# Mutating a minibinder against ArdR

The starting design is a 92-residue minibinder that lays its first strand alongside a strand of its target, the antirestriction protein ArdR from Pasteurellaceae. All structures and binding outcomes described here are computed, and none is measured.

Target sequence: MHKESYIRKAKAWLDNNPELKGAGFVKFFNGKIYGWSRELNPAIVWKDKPGTIALGSDLSIFIAKGGNYFYGAEYWEEIDWDDIEQL

Starting binder sequence: MTINELDKAKNVSGKEIFRLLYEQAEEILAIIETIDEDGNVKHAITFTYEGEKYLIIVAYKASDPEGTASYRKMKIKDDSVSVLLELMEEFQ

Modelled complex:
Amino acid sequence: MHKESYIRKAKAWLDNNPELKGAGFVKFFNGKIYGWSRELNPAIVWKDKPGTIALGSDLSIFIAKGGNYFYGAEYWEEIDWDDIEQL
Amino acid sequence: MTINELDKAKNVSGKEIFRLLYEQAEEILAIIETIDEDGNVKHAITFTYEGEKYLIIVAYKASDPEGTASYRKMKIKDDSVSVLLELMEEFQ
């Protein structure tokens, strides 16, 4: 999914959920928004699957890495938008 | 254990609840999550199961995700984020 698609989808979703604007992270798995988190806390990353994309309100972008689909991810890694095209 | 059995279950952890949802829910529609200064995590999770839409609110300490969680499951029609956030804030 391209950068513009992530930003467009998150904007549309937040327009329908305005109380979440300006903070936190919109989360995607397989290109679909499935949730929102106030922060990316490493102690609870296990509930997200590897390959989850988190888009911050400041347009920072992270990917959940490590672990596996069954047990969840191990950490969040900030990535460049250029790296998103490889996903 | 099944998602229906959560209403009567004791000593279920946050990790166990997420495992049940991923294994048995027809679709997980949204997960809204917050954590406070003291490490208290709350999730509001909307999902479908056996043709019905549910909300489950789950709370536990981030440092102890395998410890016993507090939770409440209910059928829901209005899953707007404002409703979910209010229910999460009131949940103890």
């Amino acid at each position: 999914m391209h950068k513009e698609s992530y930003i467009r989808k998150a904007k549309a979703w937040l327009d329908n959920n305005p109380e979440l604007k300006g903070a936190g992270f919109v989360k995607f798995f397989n290109g679909k928004i499935y949730g929102w988190s106030r922060e990316l806390n490493p102690a609870i990353v296990w509930k997200d699957k590897p390959g989850t994309i988190a888009l911050g309100s400041d347009l920072s972008i992270f990917i959940a890495k490590g672990g596996n689909y069954f047990y969840g991810a191990e950490y969040w890694e900030e990535i460049d938008w250029d790296d998103i095209e490889q996903l | 254990m099944t998602i229906n059995e959560l209403d009567k279950a004791k000593n279920v952890s946050g990790k166990e609840i997420f495992r049940l949802l991923y294994e048995q829910a027809e679709e997980i529609l949204a997960i809204i999550e917050t954590i406070d200064e003291d490490g208290n995590v709350k999730h509001a999770i909307t999902f479908t199961y056996e043709g019905e839409k549910y909300l489950i609110i789950v709370a536990y300490k981030a440092s102890d995700p395998e410890g016993t969680a507090s939770y409440r499951k209910m059928k829901i029609k209005d899953d707007s984020v404002s409703v979910l956030l209010e229910l999460m804030e009131e949940f103890q």

Binder I31 and E33 make backbone hydrogen bonds with target Y34, W36 and R38, and the E33 side chain forms salt bridges with target K27 and K47. Binder K15, F18, Y60 and P65 gather around target W46, while helix 3 rests on target N17 and L20. At the edges, binder E27 pairs with target K32, and binder Y22 lies against target K49.

Each step mutates the binder and is compared with the parent, the best design so far.

## Strand 1 and helix 3

What happens with A to I at position 30, S to K at 80 and E to K at 86? The variant is expected to be a stronger binder and becomes the parent. On strand 1, A30 only grazes target Y34, whereas the larger I30 packs against target W13, Y34 and G35, taking over the W13 contact from binder I32. Neither new lysine makes a steady contact. Better hydrophobic packing is a plausible cause, though the mutations are not tested separately.

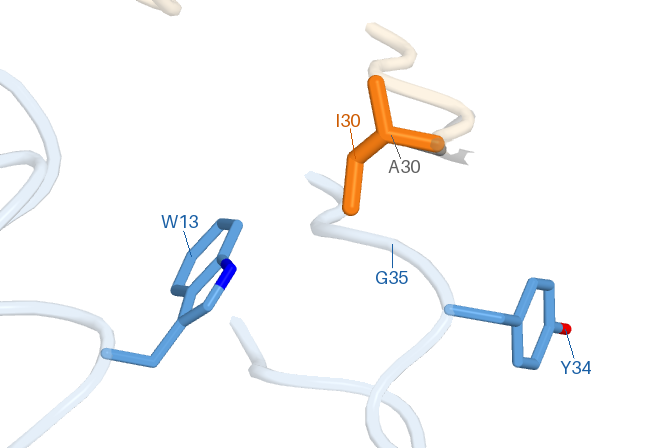
A to I at position 30 near target W13, Y34 and G35, with the old side chain gray, the new one orange and target residues blue. Dashes in these pictures mark polar contacts in a single prediction; a bond that most other predictions lack is treated as absent in the text.

How does the design fare with I to E at position 35 and S to E at 82? It comes out ahead in the prediction, and both mutations are carried forward. At the far end of strand 1, E35 replaces packing on target E39 and N41 with a hydrogen bond to N41. On helix 3, E82 packs on target E19 but loses the serine's hydrogen bond. Both glutamates sit near like charges, so the gain may come instead from the N41 bond or from new packing of binder Y60 on target I44 and binder L85 on target E19.

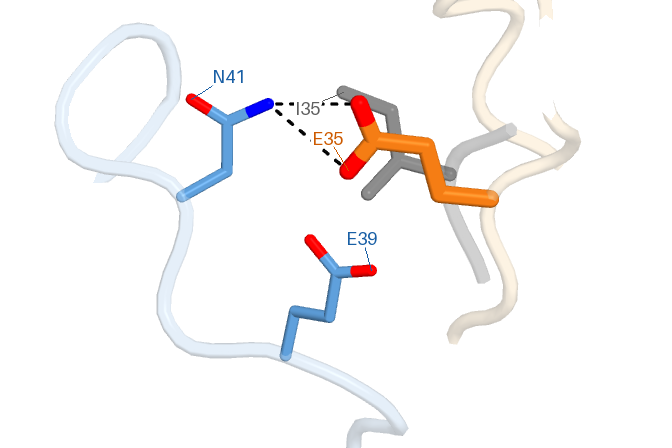
I to E at position 35, with target E39 and N41.

## The paired strands and their surroundings

What follows from I to V at position 30, E to M at 33 and Y to L at 60? The variant is expected to be a much weaker binder. Uncharged M33 loses the salt bridges to target K27 and K47, along with its backbone bonds. V30 trades its packing for backbone bonds to target Y34 and W36, suggesting that the strand has slipped. On strand 3, L60 keeps target W46 but loses I44.

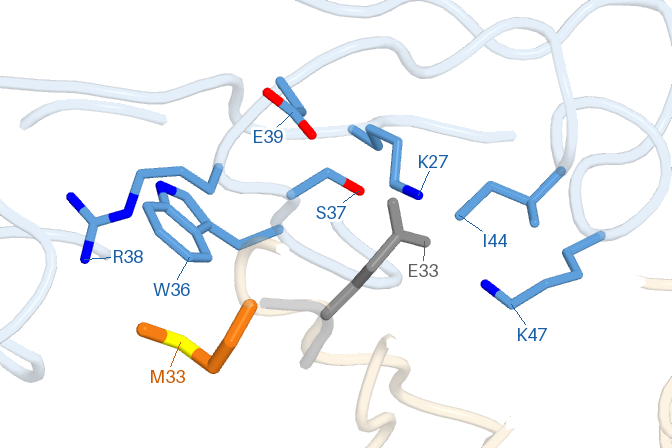
E to M at position 33, with target K27, W36, R38 and K47 among the residues drawn.

What about F to H at position 18, L to A at 29 and E to P at 35? This step falls far behind in the prediction. On helix 2, H18 still packs on target W46 and K47, though it is more polar than phenylalanine. A29, like the leucine, hardly meets the target, and P35 cannot keep the hydrogen bond to target N41. Binder I30 takes over the backbone bond to target Y34 from I31, so disturbed strand pairing may contribute.

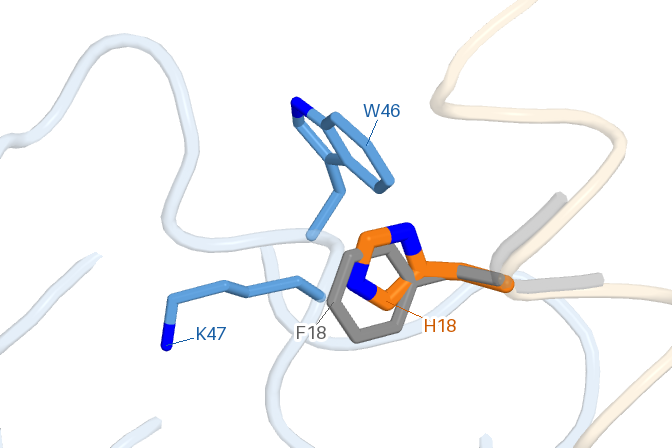
F to H at position 18, with target W46 and K47.

How do F to Y at position 18 and E to L at 33 turn out? The pair is predicted to be very harmful. Y18 preserves the contacts with target W46 and K47, but L33 gives up the salt bridges and backbone bonds, and the pairing again shifts toward binder I30. The likelier problem is a hydrophobic side chain at a site flanked by target lysines.

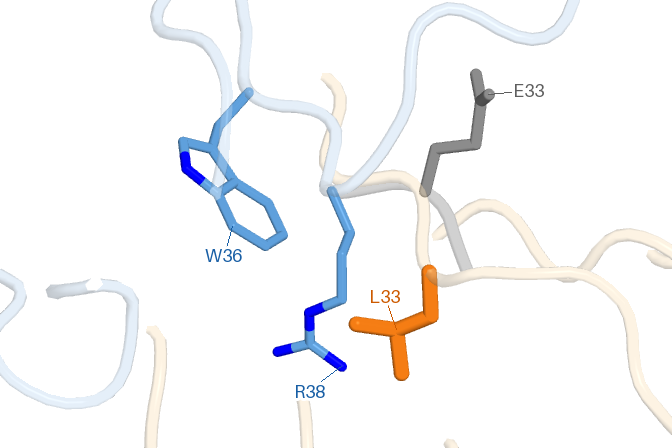
E to L at position 33 near target W36 and R38, with the old binder laid onto the new pose.

What is the effect of Y to W at position 22, T to A at 34 and L to V at 85? The variant is expected to be a weaker binder. W22 still lies on target K49 but, lacking the tyrosine hydroxyl, loses the hydrogen bond to the backbone of target K47. A34 keeps its contact with target R38, while the shorter V85 leaves target E19 and only brushes L20. Thinner packing along helix 3 may account for part of the loss.

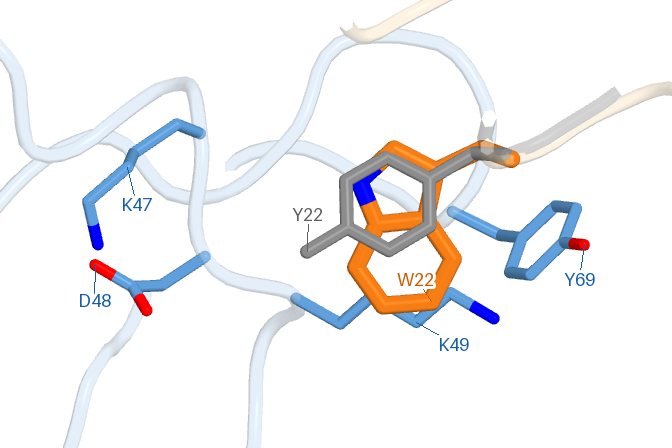
Y to W at position 22, with target K47, D48, K49 and Y69.

What comes of E to R at position 33, E to L at 82 and L to E at 85? The design comes out far behind in the prediction, with no reliable binding pose. In the parent's geometry, R33 would bring positive charge toward target K27 and K47, while E85 would put an acid beside target E19 and L20. Either could outweigh the removal of a like charge at position 82.

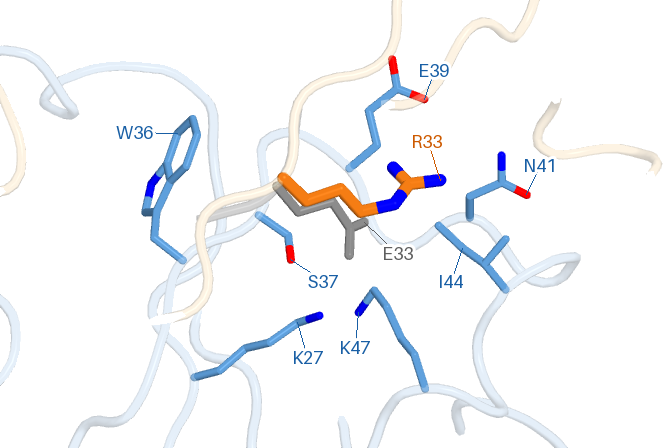
E to R at position 33, laid onto the earlier design's pose near target K27, W36 and K47.

How does the binder respond to E to G at position 33, E to T at 35 and H to E at 43? It is expected to bind much more weakly. G33 retains only a backbone bond to target W36, and T35 loses the hydrogen bond to target N41. On strand 2, E43 gains a salt bridge to target K47, but this apparently cannot make up for the changes on strand 1.

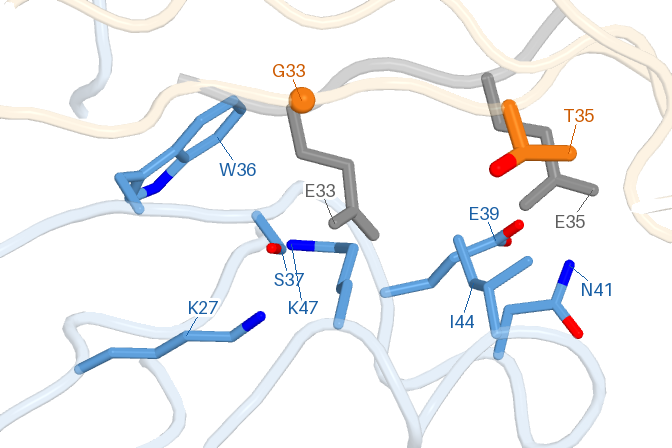
E to G at position 33 and E to T at 35, with target K27, W36, N41 and K47 among the residues drawn.

What do K to L at position 15, I to F at 31 and A to K at 62 do? Together they are predicted to be very harmful. L15 still packs on target W46, F31 keeps the strand pairing and also reaches target K47, and K62 stays at the fringe in its loop. With so much preserved, the contacts do not explain the drop.

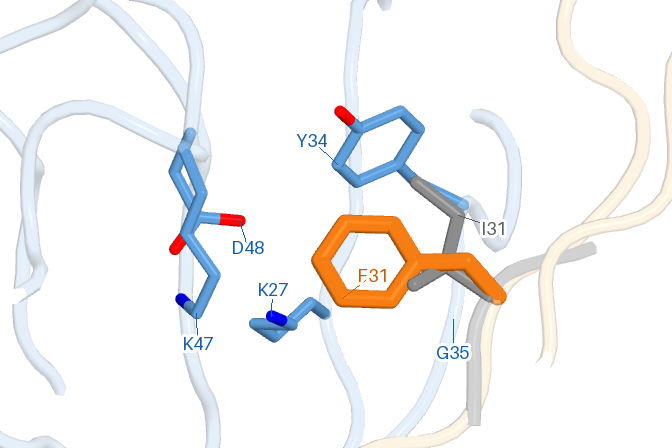
I to F at position 31, with target K27, Y34, G35, K47 and D48.

Where do I to V at position 31, H to R at 43 and V to L at 81 leave the design? It lands far behind in the prediction, and no dependable pose emerges. The parent's H43 packs on target K47, so arginine there could be repelled. V31 might also pack less well on target Y34, and L81 might crowd target N17 and L20.

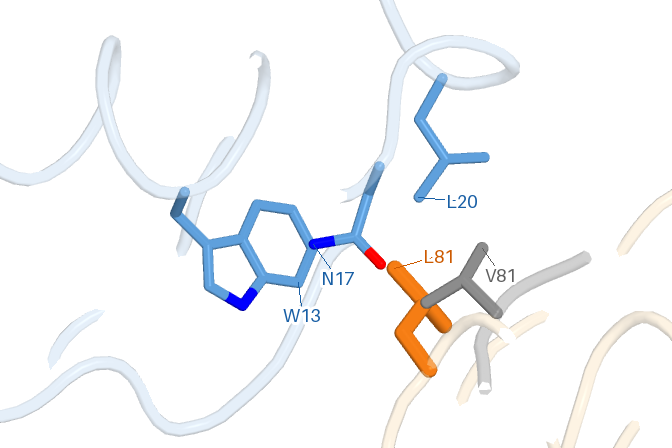
V to L at position 81, with target W13, N17 and L20.

What is the result of I to D at position 30, E to D at 35 and H to R at 43? A much weaker binder is expected, again without a trustworthy pose. D30 would place a charge against the rings of target W13 and Y34, and the shorter D35 might not reach target N41. R43 is shared with the previous step, which makes it a suspect without isolating it.

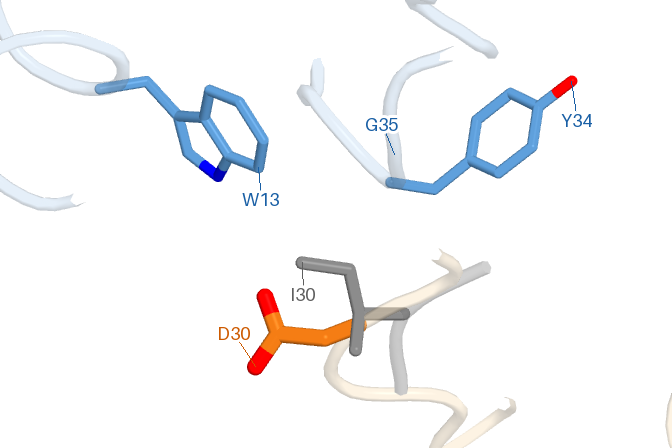
I to D at position 30, with target W13, Y34 and G35.

How do E to D at position 5 and I to P at 30 compare with the parent? They are predicted to be harmless but no improvement, so the parent stays. Position 5, on helix 1, has no steady target contact. Proline often disrupts strands, yet P30 packs on target W13, I33 and Y34, and the pairing survives. A nonpolar side chain may be what counts here. Binder Y22 loses its hydrogen bond to target K47, suggesting that this bond is dispensable.

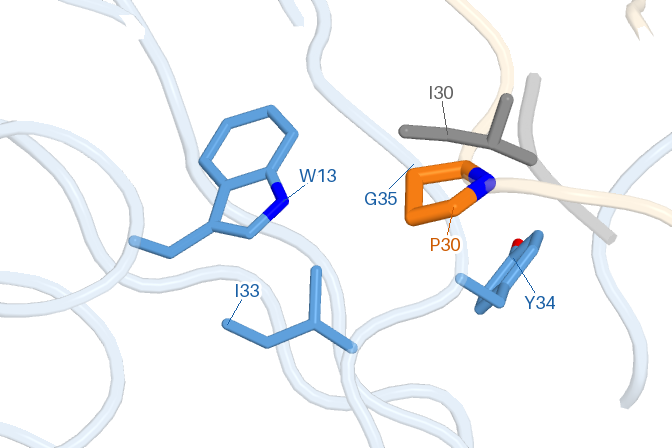
I to P at position 30, with target W13, I33, Y34 and G35.

What happens with I to S at position 31, E to V at 33 and Y to I at 60? The combination is predicted to be very harmful. S31 and V33 keep their backbone bonds, and S31 adds a hydrogen bond to target K47. However, V33 offers the target lysines no polar partner, I60 loses target I44, and binder P65 leaves target W46. Strand pairing alone seems insufficient.

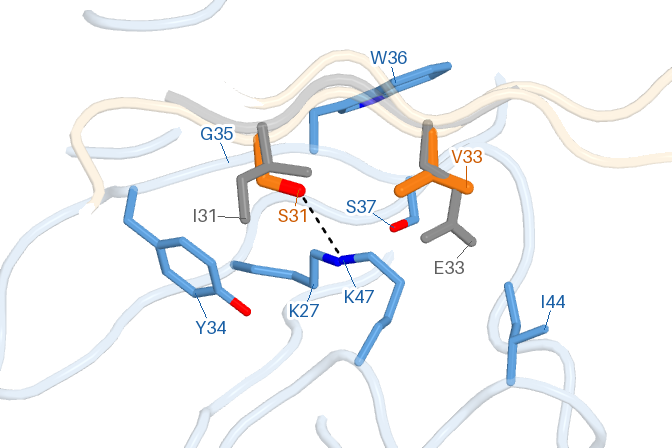
E to V at position 33 and I to S at 31, with target K27, Y34, W36 and K47 among the residues drawn.

What about Y to E at position 22, E to Q at 33 and T to E at 34? The variant comes out about level in the prediction and is not carried forward. Q33 keeps the backbone bonds and replaces its salt bridges with hydrogen bonds to target K47 and the target E39 backbone. E22 swaps the tyrosine's contacts for a salt bridge with target K49, and E34 forms one with target R38. A polar side chain of glutamate's length may therefore suffice at 33, although the new salt bridges could mask a cost.

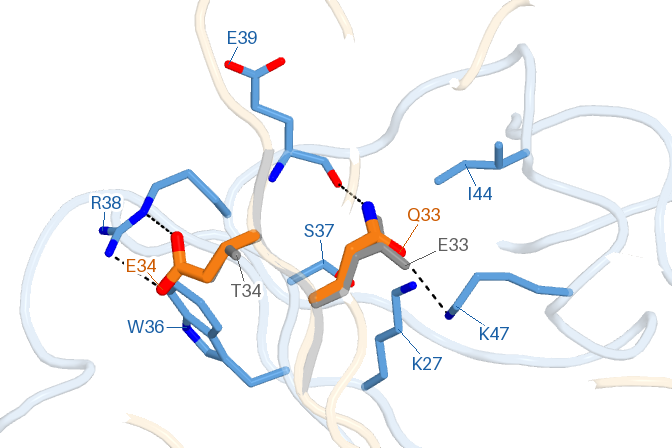
E to Q at position 33 and T to E at 34, with target K27, R38, E39 and K47 among the residues drawn.

## The binder's outer surface and the interface rim

What follows from E to D at position 5, Y to Q at 54 and D to N at 78? The mutations are predicted to be helpful, and this variant becomes the parent. None of these positions, on helix 1, strand 3 and a loop, touches the target steadily before or after. Target W13 now packs against binder V81 instead of I30, and binder T34 leaves target R38. The effect may be indirect, as the contacts give no clear reason for it.

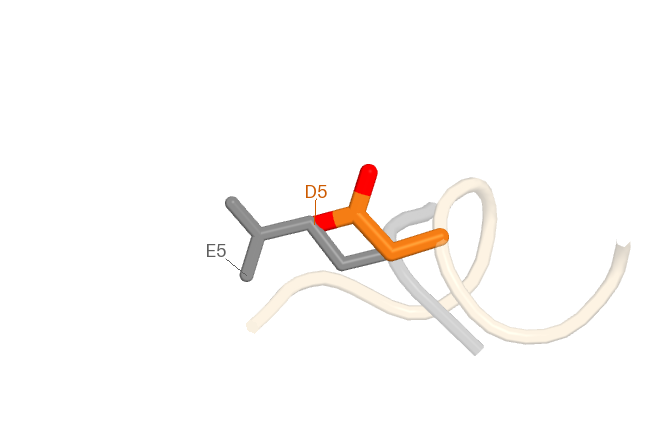
E to D at position 5, with no target residue close enough to be drawn.

How does the design fare with L to M at position 29, E to N at 33 and E to R at 82? It is expected to be a far weaker binder, and its pose is uncertain. Position 29 has little contact to lose, and R82 could in principle complement target E19. N33 is polar but shorter than glutamate or glutamine, so it may fall short of target K47.

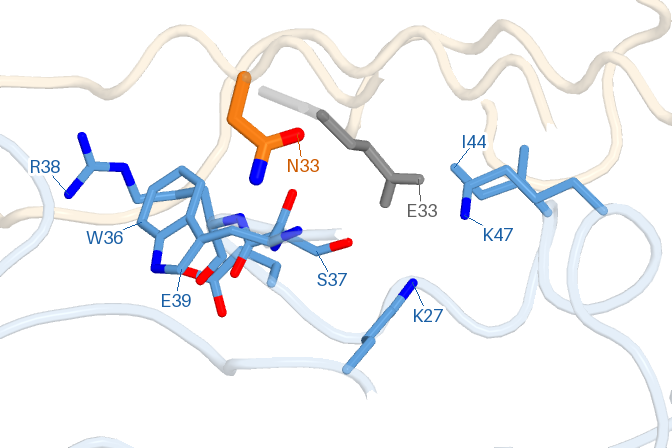
E to N at position 33, laid onto the earlier design's pose near target K27, W36, R38 and K47.

What is the effect of K to Y at position 15, E to R at 27 and A to G at 62? The step is predicted to be very harmful, leaving no convincing pose. R27 would turn the salt bridge with target K32 into a meeting of positive charges. Y15 could also crowd target W46, and G62 could loosen its loop.

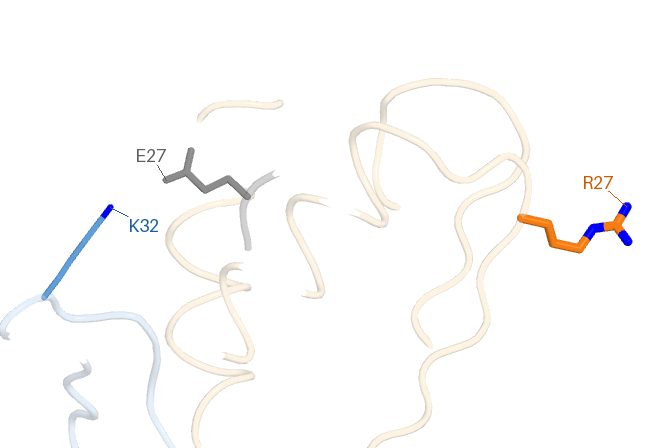
E to R at position 27, laid onto the earlier design's pose beside target K32.

What comes of K to W at position 15, Y to E at 22 and E to N at 35? The variant trails far behind in the prediction and has no reliable pose. E22 is tolerated in an earlier combination, so suspicion falls more on the bulk of W15 beside target W46, or on the shorter reach of N35 toward target N41.

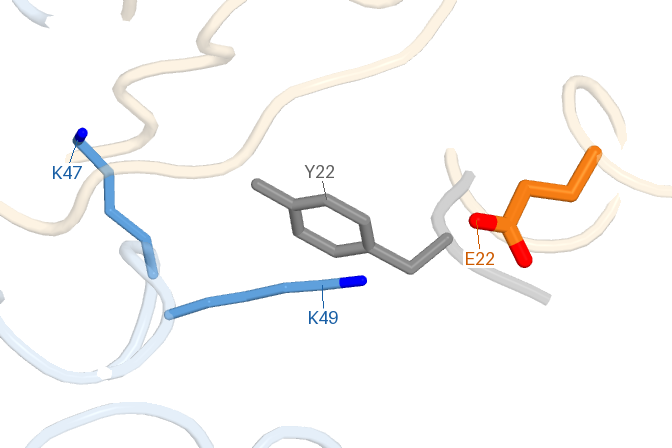
Y to E at position 22, laid onto the earlier design's pose near target K47 and K49.

How do E to R at position 35 and A to I at 62 turn out? A much weaker binder is expected, with no well-defined pose. Arginine might seem suited to target E39, but it could forfeit the hydrogen bond to target N41. I62 adds bulk near target N41, A43 and I44. Without a pose, the cause remains open.

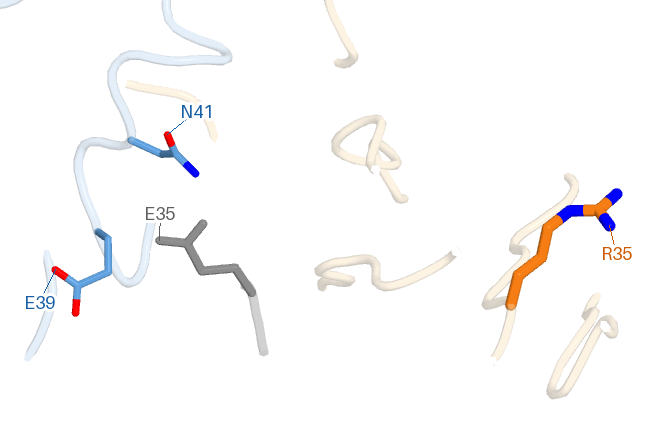
E to R at position 35, laid onto the earlier design's pose near target E39 and N41.

## The whole interface

The best design carries D5, I30, E35, Q54, N78, K80, E82 and K86. It is expected to be a much stronger binder than the starting design, and its interface is predicted with confidence.

Best binder sequence: MTINDLDKAKNVSGKEIFRLLYEQAEEILIIIETEDEDGNVKHAITFTYEGEKQLIIVAYKASDPEGTASYRKMKIKNDKVEVLLKLMEEFQ

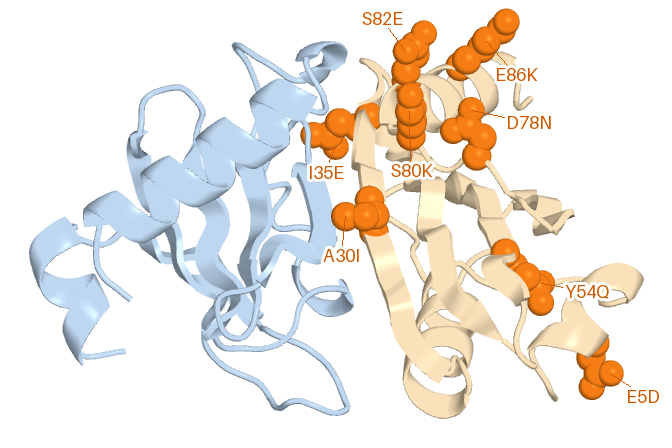
The final complex, with the target pale blue, the binder pale orange and side chains that differ from the start as orange spheres.

The predictions favor a binder whose positions 31 and 33 pair with the backbone of target Y34, W36 and R38. Position 33 does best with glutamate, or possibly glutamine, directed at target K47. Beside it, they favor a nonpolar residue at 30, isoleucine at 31 and glutamate at 35 for target N41. The best design also keeps K15, F18, Y60 and P65 around target W46, V81 and L85 on target L20, and an acid at 27 facing target K32.

The predictions disfavor hydrophobic, short or positive side chains at 33, arginine at 27 or 43 near target lysines, aspartate at 30, aromatic residues at 15, and replacement of Y60 or L85. Because every step combines mutations, these preferences are inferences, best supported where a pattern recurs, as it does at position 33.